# Fitting a nanobody to a SUI1 domain-containing protein

A methionine stood out on one helix of the target, offering a flexible, oily side chain among polar and charged neighbours. The target was a SUI1 domain-containing protein from Opisthokonta, and the binder was a nanobody. Every structure and binding effect described here was predicted by computer, and none was measured at the bench.

Target sequence: MFPSNDVKEDQNILHVRICQQPSRRFLTVVEGIPEENCPMISETLKRKLACRGTHIKNKKTVEFSGDHSYNIKEMLQTLMPGYQIIIHGKK

Starting nanobody: QVQLQESGGGLVQAGGSLRLSCVASGRISSINTMVWFRQAPGKERKFVAAINFGGPNYAESVKGRFTISRDNAKNTVHLQMNSLKPEDTAVYYCHSVNMFTMPQYWGKGTQVTVSS

The two are predicted to dock like this:
Amino acid sequence: MFPSNDVKEDQNILHVRICQQPSRRFLTVVEGIPEENCPMISETLKRKLACRGTHIKNKKTVEFSGDHSYNIKEMLQTLMPGYQIIIHGKK
Amino acid sequence: QVQLQESGGGLVQAGGSLRLSCVASGRISSINTMVWFRQAPGKERKFVAAINFGGPNYAESVKGRFTISRDNAKNTVHLQMNSLKPEDTAVYYCHSVNMFTMPQYWGKGTQVTVSS
């Protein structure tokens, strides 16, 4: 019998968080993207979401302006096959 | 327009090996992610392995046993399957997604059967 999901936390999981900035605008933050994939994910999704996108260097992270929690999961599933996409609540 | 053709499936004993190939026709570039999925009878299609700019990634159930690789000069992706188990019995599908424009393509599948 294999261990529970607790021992697989770093394996093919993307974490999506919606964060409110001091300006009261939202960011959609995607964590866990392999560093080599971040530039393409940023470029592709900023166009598809019609927003700004920023690769946070060396953090496996891309940020998108606005709250994209409704539509980003399917796009990430398409771009990152085999990844589990976890949408976290707003902070 | 891209067409994908899988080959290399067959019947093999448990513990054995098979090498699947997927040949793409049409324009595939290095920005396409190449993917293998599998579907056992009565089950949903499940992810096996993918390869893109960030290198390969694997489903946990195949890590250490399967290796995905790609030959861009021949528009071909391979899946080397070692230490095969009866649980690996499925139709294996090749899949491609262009990471920049997001169109997706599917092959018709190749049967892999692993007997005890």

That methionine was M40, in a helical stretch that also presented I41, T44, R47 and K48. Nearby, the target's M75, T78 and L79 lay on another helix, followed by a loop bearing P81 and G82. The nanobody met the helices mainly through CDR3, the third of its binding loops. Each mutant was made from the best design so far, which we will call the baseline. Changed positions always belong to the nanobody and are numbered sequentially along its chain.

1. Changing F to L at position 100, in CDR3, left predicted binding about level with the baseline. The phenylalanine had rested against target M40 and R47, with a backbone hydrogen bond to R47. Leucine kept the M40 contact and bonded to target T44 instead, while the nanobody's V97 settled against target T78. The aromatic ring seemed dispensable, but the change was not kept.

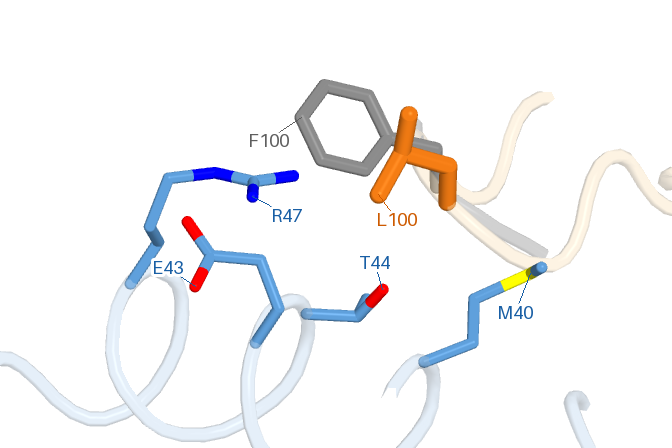
F to L at position 100, with the old side chain gray, the new one orange, and target M40, E43, T44 and R47 blue. Each close-up shows one of several predicted models, with close polar atoms joined by dashes; a bond that most other predictions lack is treated as absent in the text.

2. The mutant with T to V at position 101 scored far below the baseline. This CDR3 threonine had only grazed target K48, yet with valine the nanobody could not be placed reliably. Valine is similar in shape but lacks the hydroxyl, which may have helped to organize the loop.

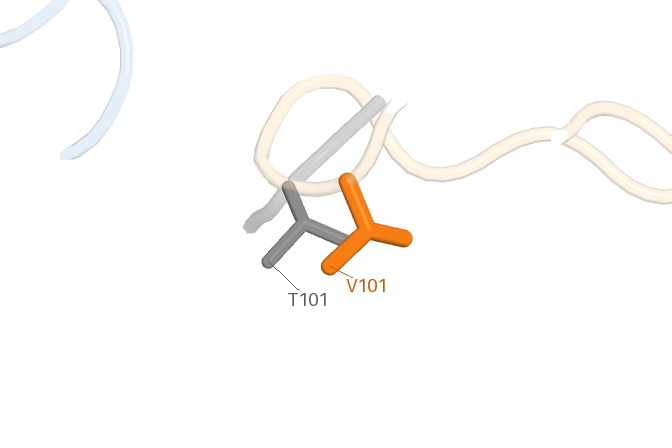
T to V at position 101, overlaid on the baseline pose, with no target residue near enough to draw.

3. Three CDR3 changes, M to L at position 99, F to P at position 100 and M to L at position 102, were together predicted to diminish binding. Residue 99 lost target I41 and its backbone hydrogen bond to T44, though it still touched T44. Proline gave up the R47 bond, and both it and the nanobody's I31 came away from M40. Leucine at 102 retained only K48 and L79 from the methionine's broad patch of target surface. The losses were spread too widely to blame one change.

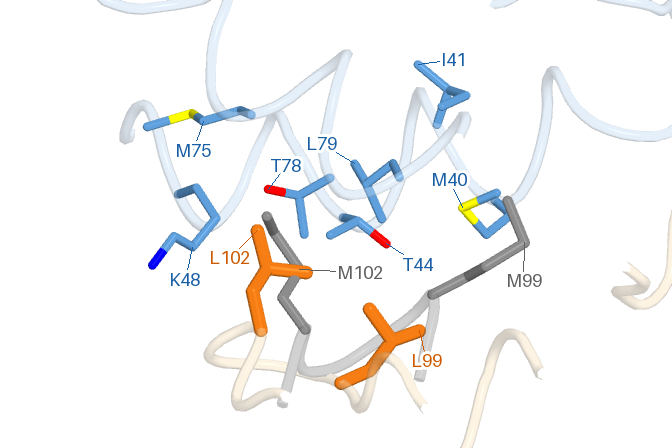
M to L at positions 99 and 102, with target M40, I41, T44, K48, M75, T78 and L79.

4. With V to Y at position 97, predicted binding fell sharply. This valine, early in CDR3, had lightly touched target T78, and the mutant had no dependable pose. A large aromatic side chain may have fitted poorly where a compact one had been.

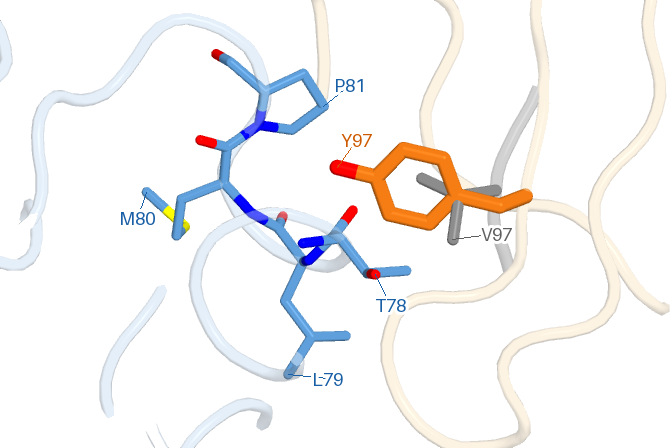
V to Y at position 97, overlaid on the baseline pose beside target T78, L79, M80 and P81.

5. Combining M to L at position 99, F to G at position 100 and M to A at position 102 gave a mutant that scored far below the baseline. The original residues had covered both target helices, and no convincing placement remained without them. Removing so much nonpolar surface while adding a flexible glycine may have loosened CDR3, though the individual effects could not be separated.

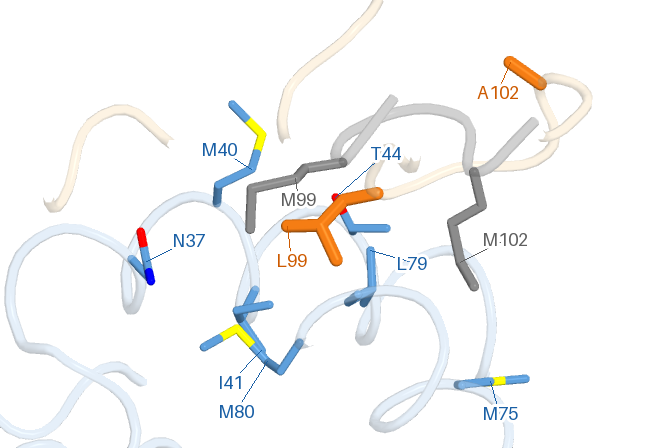
M to L at position 99 and M to A at position 102, overlaid on the baseline pose near target M40, I41, T44, M75 and L79.

6. On its own, M to T at position 102 was predicted to diminish binding greatly. Methionine had stretched between the helices, touching target T44, K48, M75, T78 and L79. With threonine, the pose became uncertain. Its polar hydroxyl, or its branching close to the backbone, may have suited this largely oily patch badly.

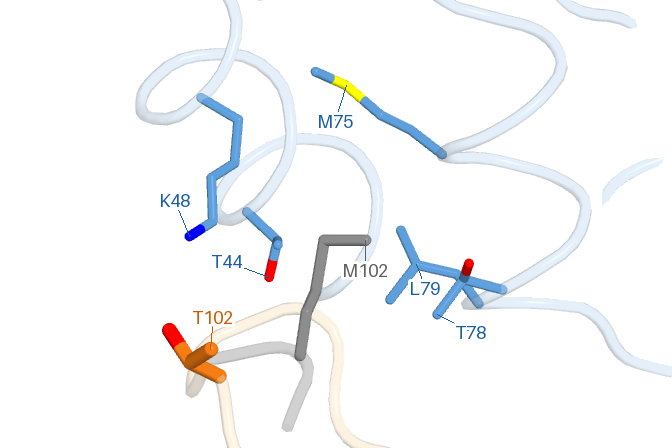
M to T at position 102, overlaid on the baseline pose among target T44, K48, M75, T78 and L79.

7. A change of V to S at position 97 scored far below the baseline, and left no trustworthy pose. Valine's faint contact with target T78 hardly explained so large a drop. Since small serine and bulky tyrosine had both fared badly, a compact nonpolar residue probably helped to support the loop here.

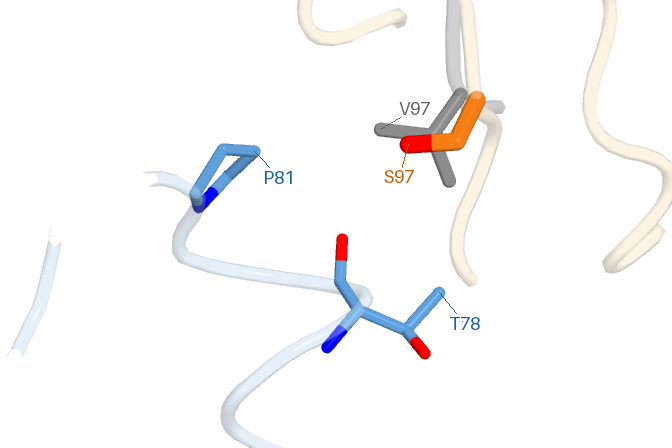
V to S at position 97, overlaid on the baseline pose beside target T78 and P81.

8. Changing T to W at position 101 greatly diminished predicted binding. Threonine had merely brushed target K48, and the tryptophan mutant found no settled placement. Taken with valine, this suggested a role for threonine in loop shape that its target contacts did not reveal.

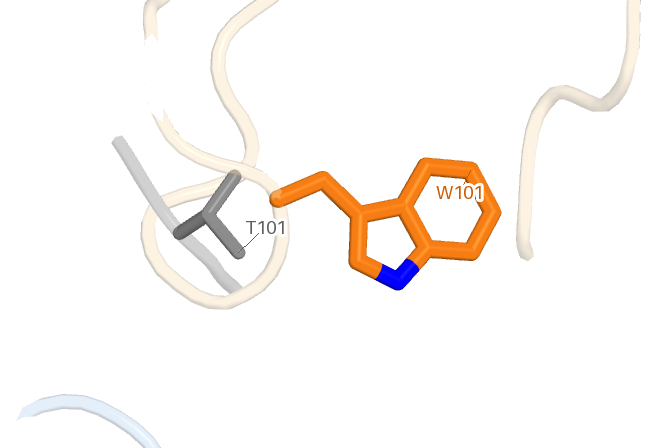
T to W at position 101, with no target residue within drawing distance.

9. The mutant carrying V to Y at position 35, G to S at position 54 and F to M at position 100 scored far below the baseline. In CDR1, valine had leaned on target P81; in CDR2, glycine had skimmed target E36 and N37; and in CDR3, phenylalanine had covered target M40 and R47. With every binding loop altered and no reliable pose to inspect, the cause remained open.

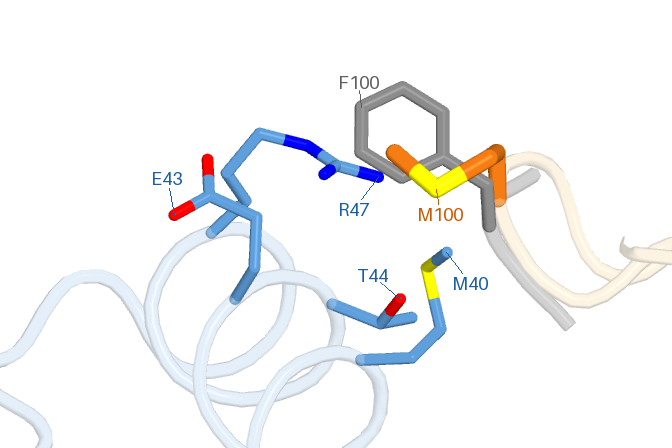
F to M at position 100, overlaid on the baseline pose near target M40, E43, T44 and R47.

10. Together, I to S at position 31, F to I at position 53 and P to T at position 56 were predicted to diminish binding. Residue 31, in CDR1, lost target M40, while CDR2 residues 53 and 56 only grazed target M40 and E36, respectively. The nanobody shifted, bringing its A50 against target P81, its V97 against T78, and its N52 into a hydrogen bond with the L79 backbone. In exchange, its F100 left M40, and CDR3 lost its backbone bonds to T44 and R47. Those losses apparently outweighed the gains.

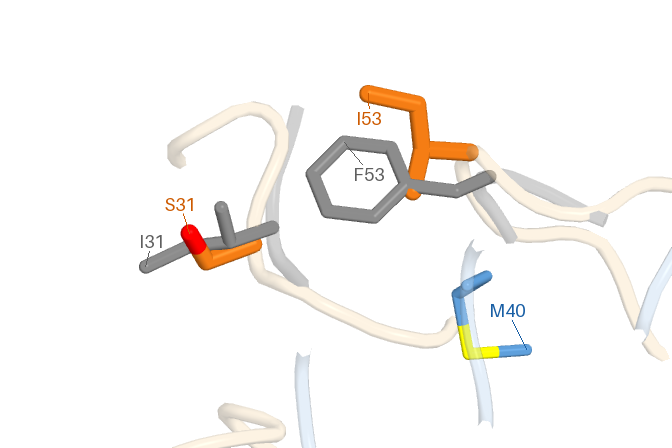
F to I at position 53 and I to S at position 31 beside target M40, with the old binder laid onto the new pose.

11. Predicted binding dropped steeply with I to D at position 31. Isoleucine had lain against target M40, and the aspartate mutant could not be positioned with confidence. A charged group is costly to take out of water, and methionine presumably offered nothing in return. The starting nanobody was still the baseline.

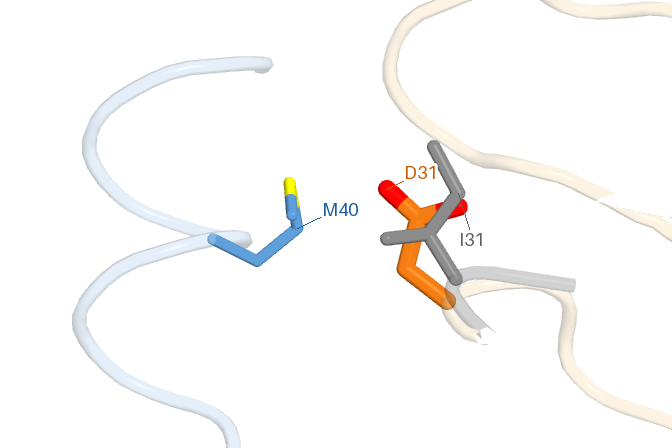
I to D at position 31, overlaid on the baseline pose next to target M40.

12. A mutant with M to L at position 99, F to L at position 100 and P to E at position 103 scored above the baseline. Residue 99 traded target I41 for M40 and L79, spanning the helices while keeping its backbone bond to T44. Leucine at 100 touched M40 and made backbone bonds to both T44 and R47, and the nanobody's V97 met target T78. Neither proline nor glutamate at 103 had a steady target contact. Better seating of CDR3 around M40 was a plausible explanation, but the credit belonged to the combination, and all three changes were carried forward.

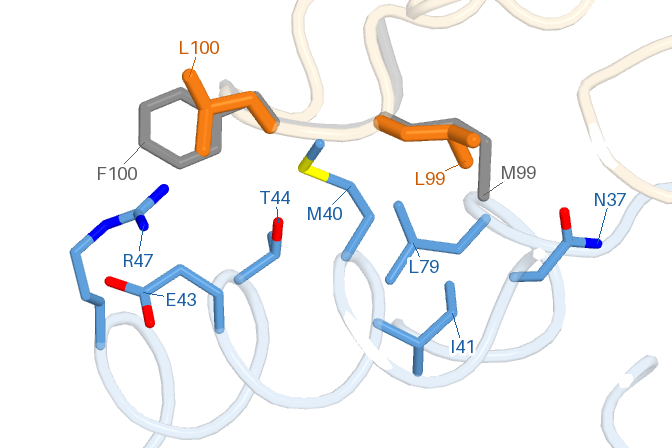
M to L at position 99 and F to L at position 100, with target M40, I41, T44, R47 and L79.

13. Changing N to V at position 52, V to P at position 97 and L to M at position 100 was predicted to diminish binding severely. In the new baseline, residue 52 had brushed target N37, residue 97 had rested on T78, and residue 100 had engaged M40, T44 and R47. No credible pose emerged for the mutant. Proline could have distorted CDR3, although either accompanying change might also have contributed.

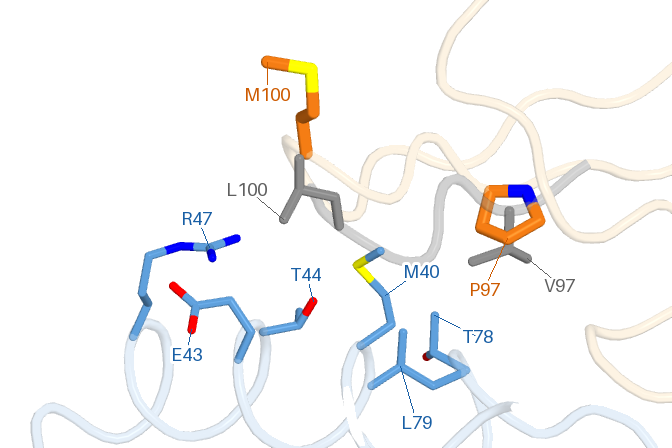
L to M at position 100 and V to P at position 97, overlaid on the baseline pose near target M40, T44, R47, T78 and L79.

14. The change of M to A at position 102 scored about the same as the baseline. Alanine only skimmed target K48, T78 and L79. The nanobody's L100 also left M40, and its N57 lost a hydrogen bond to the target's P81 backbone. These thinner contacts did not explain the level result, but methionine's long reach was evidently not essential in this background. Threonine's earlier penalty may therefore have reflected polarity, branching or the different surrounding loop. Methionine stayed.

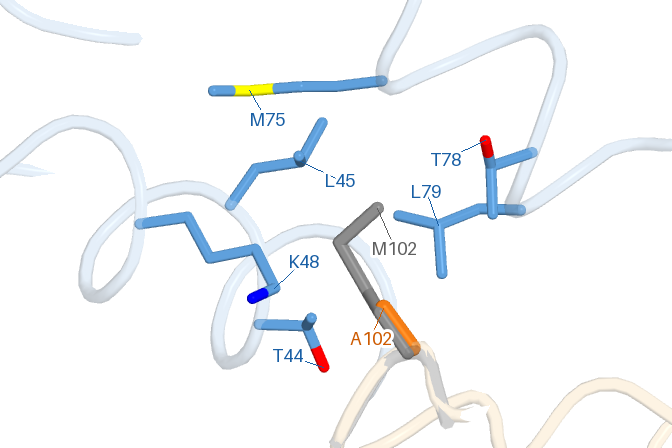
M to A at position 102, among target T44, L45, K48, M75, T78 and L79.

15. Changing I to A at position 31 was predicted to boost binding, and the change joined the baseline. Both side chains touched target M40, so the contacts offered no clear reason for the gain. Set beside aspartate, and serine in its combination, the result suggested that a small nonpolar group sat most comfortably next to the methionine.

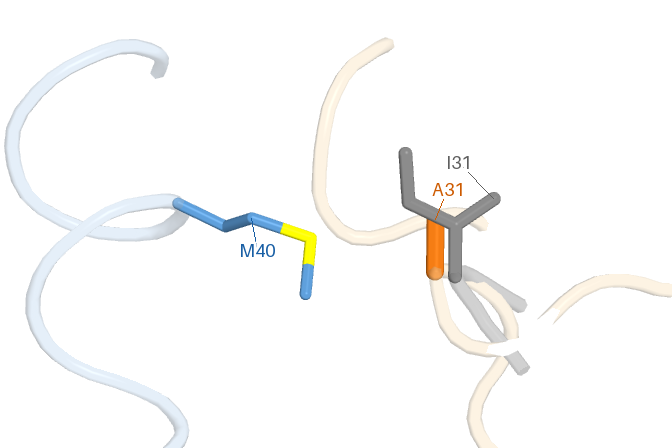
I to A at position 31, next to target M40.

16. The mutant with G to Y at position 54, N to F at position 57 and M to D at position 102 scored far below the baseline. In CDR2, glycine had lain close to target E36 and N37, and asparagine against target N12. The mutant, which had no dependable pose, put large rings at both places and a charge where methionine had met target M75 and L79. Crowding or an unfavorably buried charge could each have been responsible.

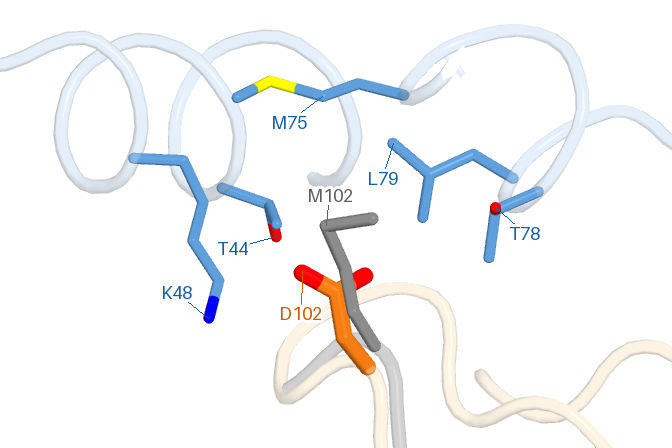
M to D at position 102, overlaid on the baseline pose among target T44, K48, M75, T78 and L79.

17. Alone, N to G at position 57 sharply diminished predicted binding. Asparagine had nestled against target N12, whereas glycine made only a glancing contact with target P3. Removing the side chain probably cost support at this edge of the site, and may also have made CDR2 floppier.

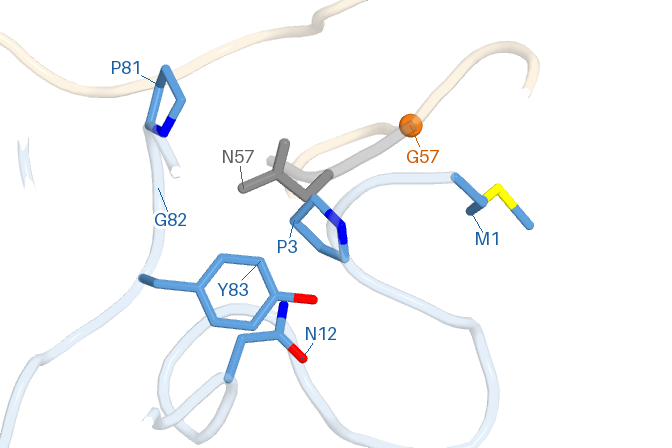
N to G at position 57, with target M1, P3, N12, P81, G82 and Y83.

18. With F to I at position 53, the mutant scored above the baseline and replaced it. Phenylalanine had rested on target E36. Isoleucine reached both E36 and M40, and the neighbouring nanobody residue G54 gained a backbone hydrogen bond to target N37. The smaller branched side chain seemed to let CDR2 settle closer to the helix. The same change had been part of mutant 10, a reminder that a combination says little about each of its members.

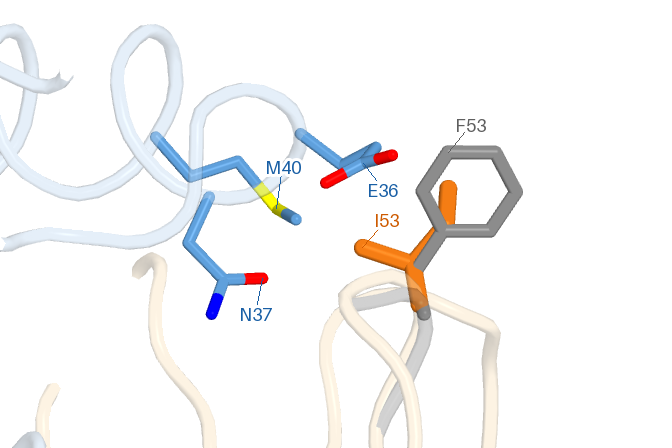
F to I at position 53, beside target E36, N37 and M40.

That mutant was the best design overall, scoring far above the starting nanobody with a confidently predicted interface. It carried I to A at position 31, F to I at position 53, M to L at position 99, F to L at position 100 and P to E at position 103.

Final nanobody: QVQLQESGGGLVQAGGSLRLSCVASGRISSANTMVWFRQAPGKERKFVAAINIGGPNYAESVKGRFTISRDNAKNTVHLQMNSLKPEDTAVYYCHSVNLLTMEQYWGKGTQVTVSS

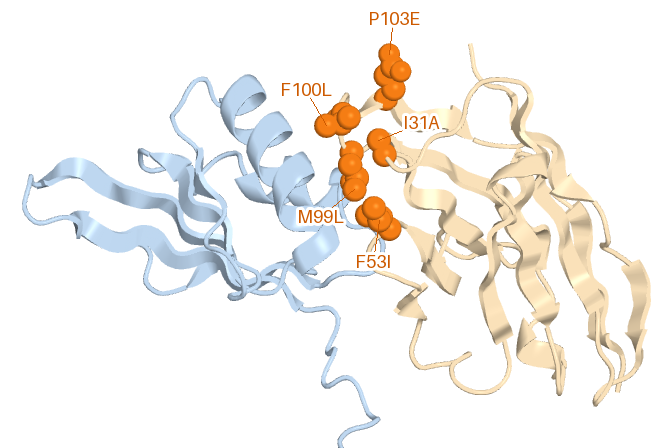
The whole final complex, with the target pale blue, the nanobody pale orange, and side chains that differ from the start as orange spheres.

So what did this target want from a binder? The predictions favored aliphatic side chains around its M40: isoleucine at nanobody position 53 and leucines at 99 and 100, with the CDR3 backbone hydrogen bonded to target T44 and R47. Alanine was favored at 31, although it was no longer among the steady contacts in the final complex. The nanobody's V35, F47 and V97 gave target P81 a nonpolar surface, and its V97 and Q104 met T78. Methionine at 102 bridged the helices, though alanine was tolerated there in the revised loop. At the polar rim, the nanobody's N52 and G54 bonded to target N37, while its N57 and Y58 held target N12.

The predictions disfavored aspartate at 31, glycine at 57, tyrosine or serine at 97, and threonine at 102. They also favored keeping threonine at 101 over valine or tryptophan. Like the valine at 97, it had scarcely touched the target at the start, and a light contact was no sign that a position was free to change.